# Design review: a nanobody against a Methanobacterium DUF3892 protein

The nanobody covers a patch of short strands and flanking loops on a DUF3892 domain-containing protein from Methanobacterium. This surface offers nonpolar side chains to pack against and exposed backbone for hydrogen bonding. All structures and binding outcomes here are computed rather than measured.

Target sequence: MSKWADYCISAVRYNNTGNHIEKVQVCEDYGKTLGNFEEWLRSNVISSLDNNKTFVTILMNEGGSCSRGVDVHGVNVNGKKYIRTDEDQTTQDNLGDLPRF

Starting nanobody: QVQLQESGGGLVQAGGSLRLSCAASGRTSSIQITGWYRQAPGKEREFVATITSGGFTLYADSVKGRFTISRDNAKNTVYLQMNSLKPEDTAVYYCAAVLFVFPTEDPRAIAFDYWGQGTQVTVSS

The two are predicted to dock like this:
Amino acid sequence: MSKWADYCISAVRYNNTGNHIEKVQVCEDYGKTLGNFEEWLRSNVISSLDNNKTFVTILMNEGGSCSRGVDVHGVNVNGKKYIRTDEDQTTQDNLGDLPRF
Amino acid sequence: QVQLQESGGGLVQAGGSLRLSCAASGRTSSIQITGWYRQAPGKEREFVATITSGGFTLYADSVKGRFTISRDNAKNTVYLQMNSLKPEDTAVYYCAAVLFVFPTEDPRAIAFDYWGQGTQVTVSS
């Protein structure tokens, strides 16, 4: 099975108002397996997107596996970059219904 | 190589509490998920709870709100705090570990690399 993306995001921490990502839980996608879960700052995700790395969200299953979520991409709105899983052009980050940490 | 040793099981009255421990040894820094599963006589093994190396937890619906999984990294030990115990919770409880999480299109796919020997929990009415 080919990998889904360069990286997988399994959880997200937003700021108090819920419109800006502070951190994500992320791992590398090796195809047959995933790498270690790490915490990344928003800036690390933006930098990786700018370097043409791909991201998907994942849902952790009940034992030893995970299911594919949706693609993650950057969106430019009024000269600012936002991290999104949808195609809306709003002025906020949004990774859908990922667990918060 | 990883070895898992459960402890803390026993006999308890309904409504009581127990705390199970799963001590890991060997290549413990490689563990990505630790989980608890249980098996009553004549039944299939069922999921109870998991915790990832990042601290995220998942619970079976039947135990949510009553059981809490936690981890002490300094001791390489995962705990299952079981409160408000019911006779239906009677089972052998197994600790299990995953070193490599695998992507799947089947969300029911379950695989663990290592299992403990199990610890008996008996809840009397």

Numbering is sequential along each chain and follows no antibody scheme. Each variant is made from, and compared with, the template, meaning the best design so far.

## CDR3 and the surface around target C66

The short version for V101M: likely worse binding. In the template, binder V101 sits against target L34, F37, S65 and C66, and its backbone hydrogen bonds to that of L34. The variant has no reliable pose, but methionine may be too long for this site.

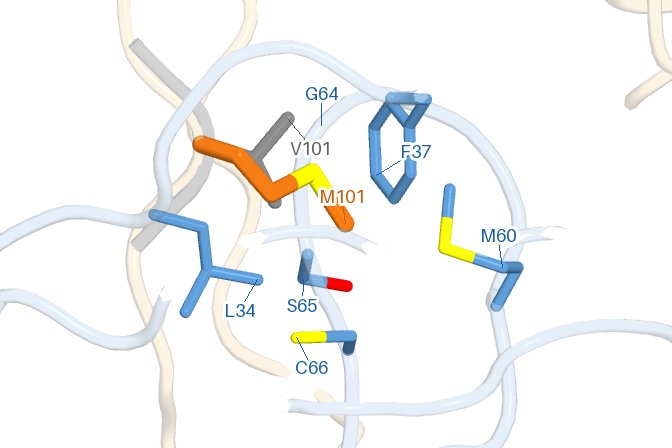
Binder V101M near target L34, F37, M60 and C66, with the old side chain gray, the new one orange and target residues blue. The close-ups each come from a single predicted structure, whose polar contacts are dashed; the discussion ignores those that don't recur across predictions.

With V101G on the binder, predicted binding is far down against the template. The complex cannot be modelled confidently. Glycine removes the side chain that does the packing, and probably loosens the backbone that pairs with target L34.

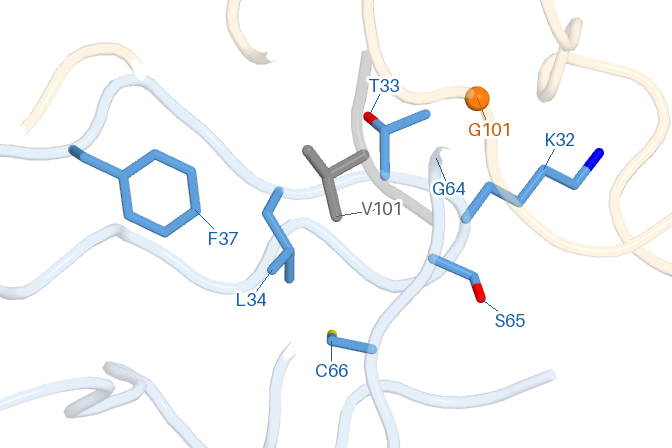
Binder V101G laid onto the template's pose, near target L34, F37 and C66.

Assuming the binder acquires V101F and P103W, the complex is expected to be less stable. Large aromatics replace the valine and the proline that rests on target W4. Crowding is plausible, but the pose is uncertain and neither mutation can be blamed alone.

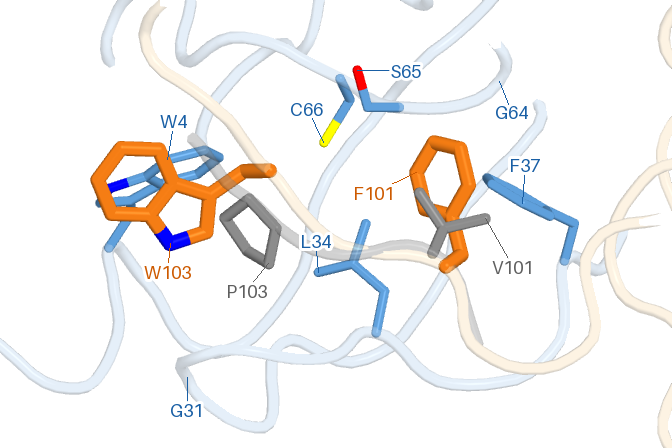
Binder V101F and P103W near target W4, L34, F37 and C66.

Following V101E, the nanobody is predicted to bind much more weakly. No dependable pose emerges. A carboxylate beside target L34 and F37 would presumably give up water with little in return.

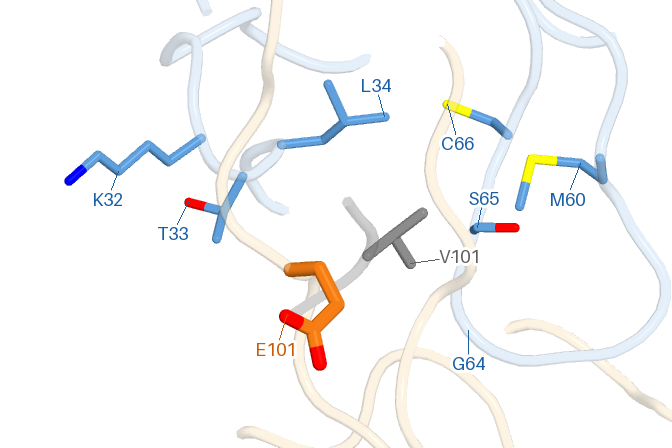
Binder V101E laid onto the template's pose, near target L34, M60 and C66.

Versus the template, L58K with V98P is predicted to bind worse. Binder L58, in CDR2, only grazes target M60 and N61, while binder V98 lies against target G64. Lysine adds charge and proline could distort the base of CDR3, but the variant's placement is uncertain and their effects cannot be separated.

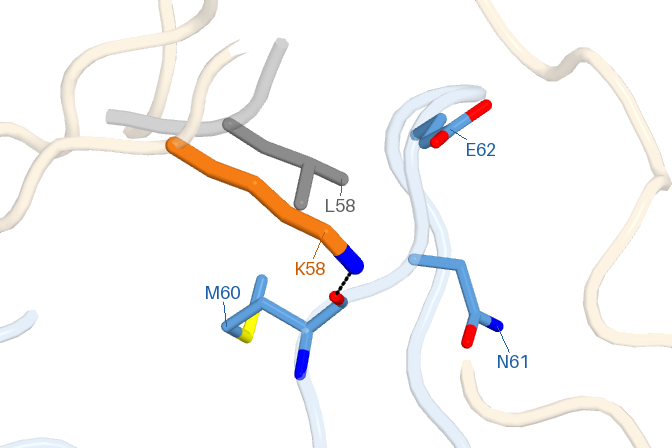
Binder L58K near target M60, N61 and E62.

The short version for T104L with A111N: likely much worse binding. Binder T104 and A111 make backbone hydrogen bonds to target C66 and G63, respectively. The new side chains might disturb the loop shape behind that pairing, though no trustworthy pose shows how.

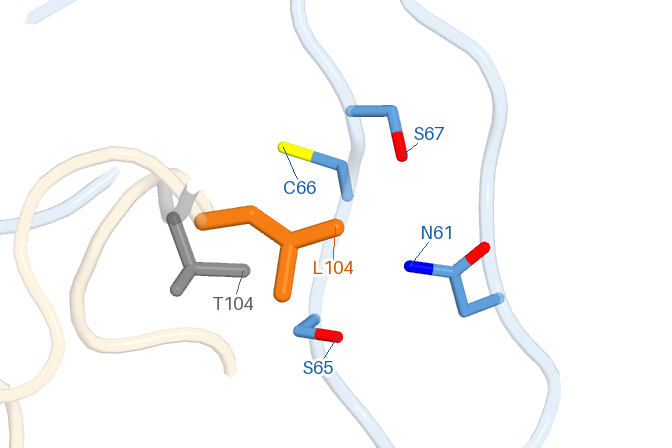
Binder T104L near target N61, S65, C66 and S67.

## CDR1 and CDR2 beside target M60 and Q25

I33Y on the binder leaves predicted binding about level with the template. Binder I33 only brushes target M60 and G64, whereas tyrosine packs against them. The added contact brings no clear benefit, and the template keeps isoleucine.

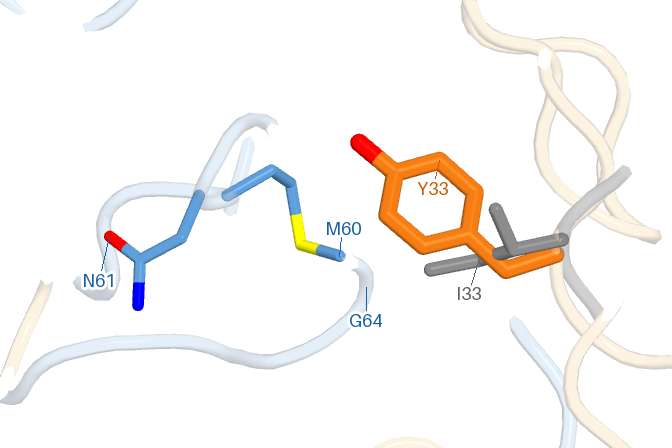
Binder I33Y near target M60, N61 and G64.

If the binder acquires G54L, the complex is expected to be far more stable. Glycine hardly reaches target Q25, while leucine lies against Q25, F37 and E38. Binder Q32 also gains packing on target F37 and a hydrogen bond to its backbone. Covering this open surface with a nonpolar side chain probably explains the gain, and the variant becomes the template.

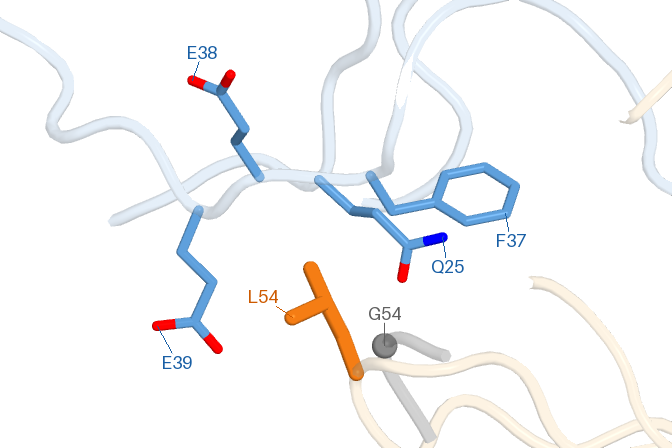
Binder G54L near target Q25, F37, E38 and E39.

## The CDR3 tip along target K32 to L34

Following F102R, the nanobody is predicted to bind more strongly. The position keeps its backbone hydrogen bond to target C66 and stops packing on target T33. Elsewhere, binder F56 gains contact with target M60, and binder L58 with target N61. Arginine makes no new contact itself, so it may simply suit an exposed position or let CDR2 settle closer. The mutation is carried forward.

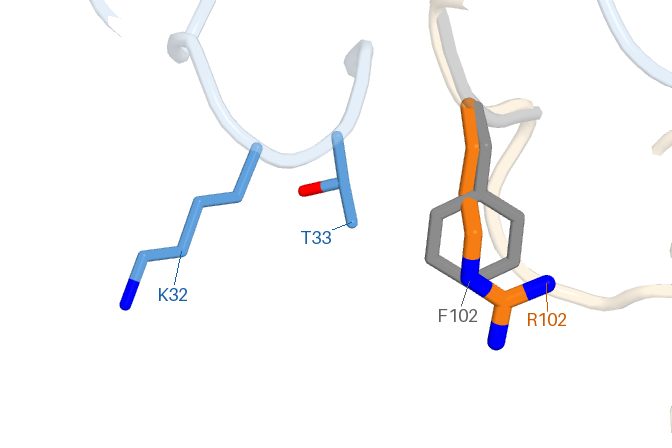
Binder F102R near target K32 and T33.

Against the template, L58N with P103V binds worse in the prediction. Valine keeps the proline's contacts with target M1, W4 and L34, adding packing and a backbone hydrogen bond with target K32. Asparagine, however, gives up the leucine's packing on target M60 and N61, and binder F56 also leaves M60. The CDR2 losses may outweigh the new bond, though neither mutation is tested alone.

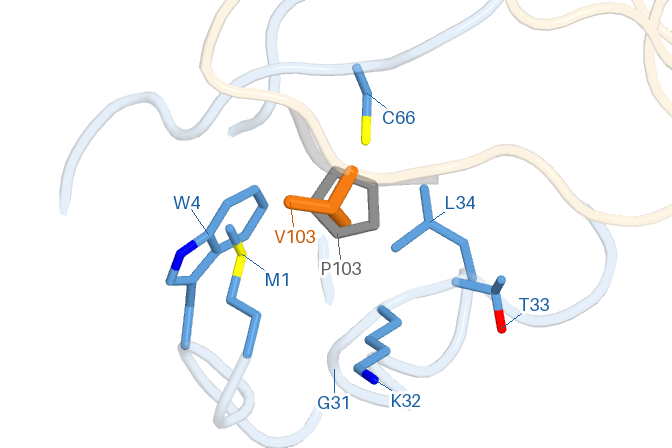
Binder P103V near target M1, W4, K32 and L34.

The short version for V101I: likely worse binding. Isoleucine keeps the backbone bond to target L34 and touches the same residues as valine, while binder Q32 loses its packing on target F37. The local contacts do not explain the drop, but a nonpolar site sized for valine would fit every substitution tried here.

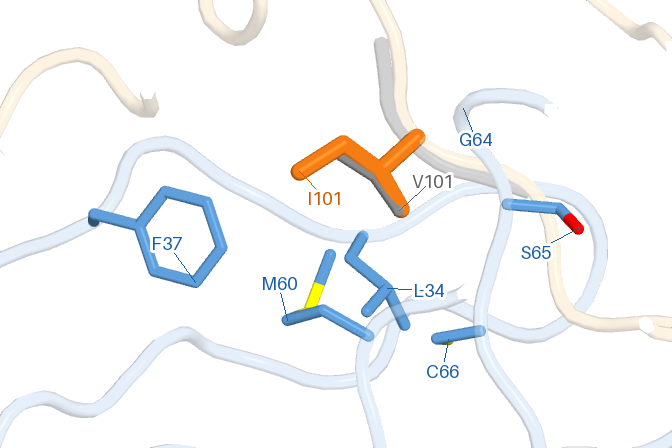
Binder V101I near target L34, F37, M60 and C66.

## CDR2 over target A11 and M60

With L54F and T104I on the binder, predicted binding is up on the template. Phenylalanine keeps target Q25 and F37, leaves E38, and reaches S10, A11 and M60, a less charged patch that plausibly suits a ring. Binder I104 touches target S65 and bonds to the C66 backbone just as threonine does.

The surrounding interface shifts too. Binder T52 moves from target F37 to M60, binder V98 meets target G64, and binder P107 gains a backbone bond to target G63. Binder Y37 loses its bond to target E62, and binder V101 leaves target F37. Both mutations enter the template, and this comparison alone cannot divide the credit.

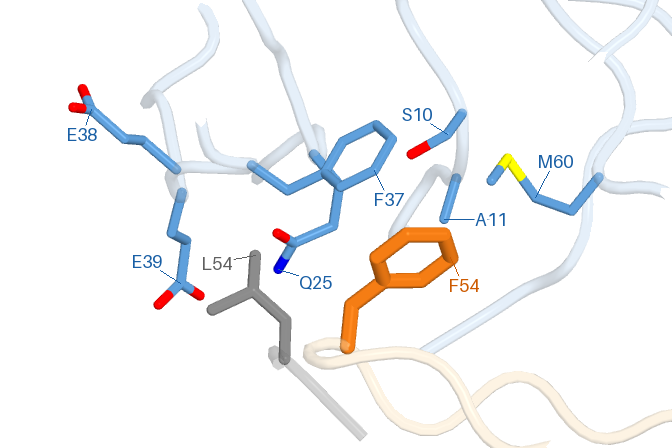
Binder L54F near target S10, A11, Q25, F37 and M60.

Assuming the binder takes on T50R and S53V, the modelled complex is far less stable. Binder T50 scarcely meets target E62, whereas arginine packs on target M60 and E62 and hydrogen bonds to the backbone of M60 and N61. Valine loses the serine's faint contact with target F37. Binder F54 comes off target S10 and A11, and binder T52 off M60. Despite some new contacts nearby, this rearrangement of CDR2 may cost more than the arginine's bonds return.

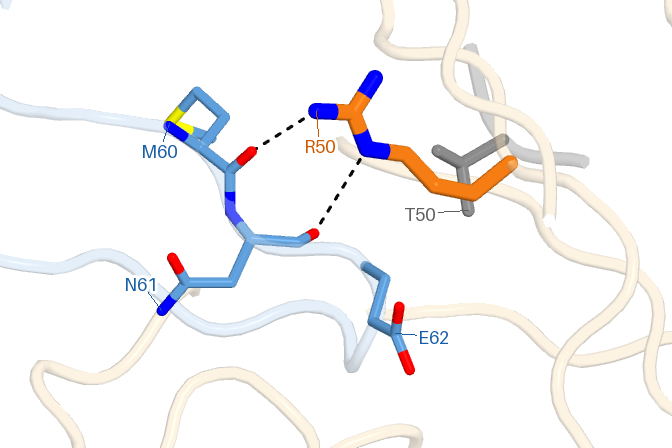
Binder T50R near target M60, N61 and E62.

After F54L, the nanobody is predicted to bind much more weakly. Leucine returns to target Q25, F37 and E38, giving up S10, A11 and M60, and several neighbouring shifts reverse. Because binder I104 stays in place, this variant isolates position 54 and points to phenylalanine as the source of the earlier gain.

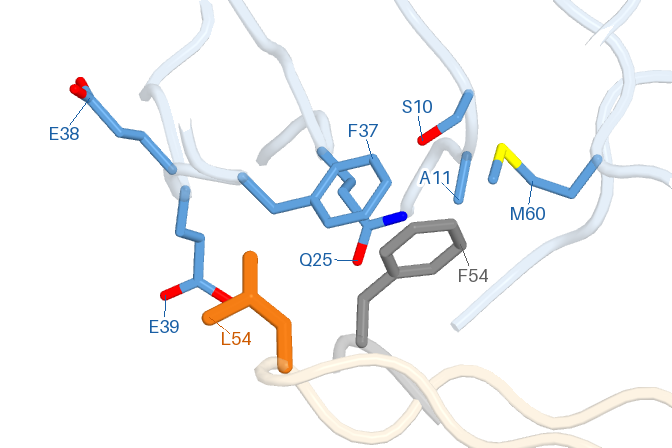
Binder F54L near target S10, A11, Q25, F37 and M60.

Versus the template, F56G is predicted to bind far worse. The ring rests on target M60 and P99, while glycine holds no lasting contact. Binder Q32 and P107 also lose their bonds to the target backbone, and other contacts shift, suggesting that the ring helps position the wider interface.

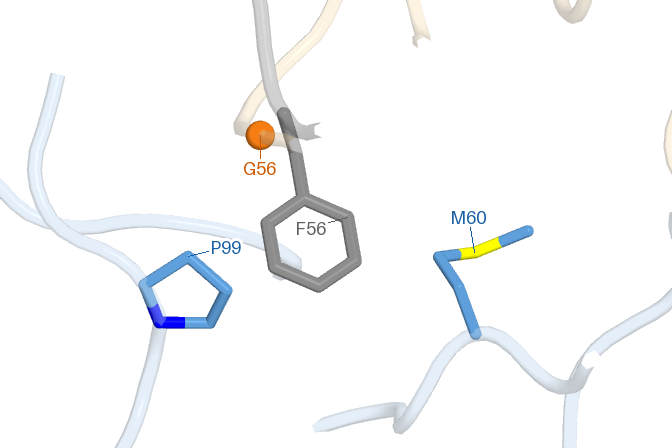
Binder F56G near target M60 and P99.

## CDR1 at target N36 and F37

The short version for Q32L: likely much worse binding. Binder Q32 packs on target N36 and F37, hydrogen bonding to N36 and to the backbone of F37. The variant cannot be placed reliably, but leucine lacks the amide for such bonds, which probably accounts for the loss.

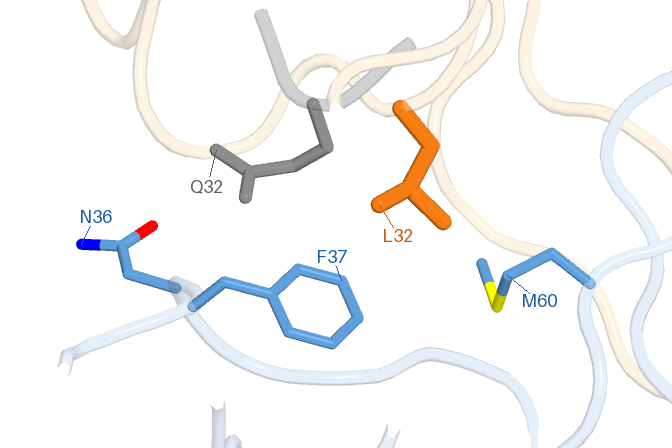
Binder Q32L near target N36, F37 and M60.

## The whole interface

The best design carries G54F, F102R and T104I relative to the start. It is predicted to bind far better than the starting nanobody, and its interface is modelled with confidence.

Final nanobody: QVQLQESGGGLVQAGGSLRLSCAASGRTSSIQITGWYRQAPGKEREFVATITSFGFTLYADSVKGRFTISRDNAKNTVYLQMNSLKPEDTAVYYCAAVLFVRPIEDPRAIAFDYWGQGTQVTVSS

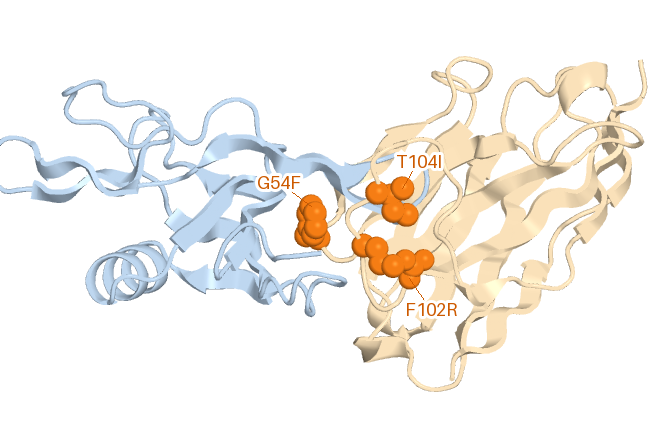
The final complex, with the target pale blue, the binder pale orange and side chains that differ from the start as orange spheres.

The predictions favor a binder whose CDR3 backbone pairs with target L34, G63 and C66 while CDR2 covers the surface around target M60. On the binder, that means aromatic rings at 54 and 56, a compact valine at 101 and a hydrogen-bonding glutamine at 32. Arginine is preferred to phenylalanine at 102. Keeping binder L58, V98, P103 and A111 is prudent, although that evidence comes only from paired mutations.

The predictions argue against enlarging, charging or removing the side chain at binder position 101, shrinking either CDR2 ring, or making position 32 nonpolar. They also give little reason to add hydrogen bonds in a variant that loses CDR2 packing.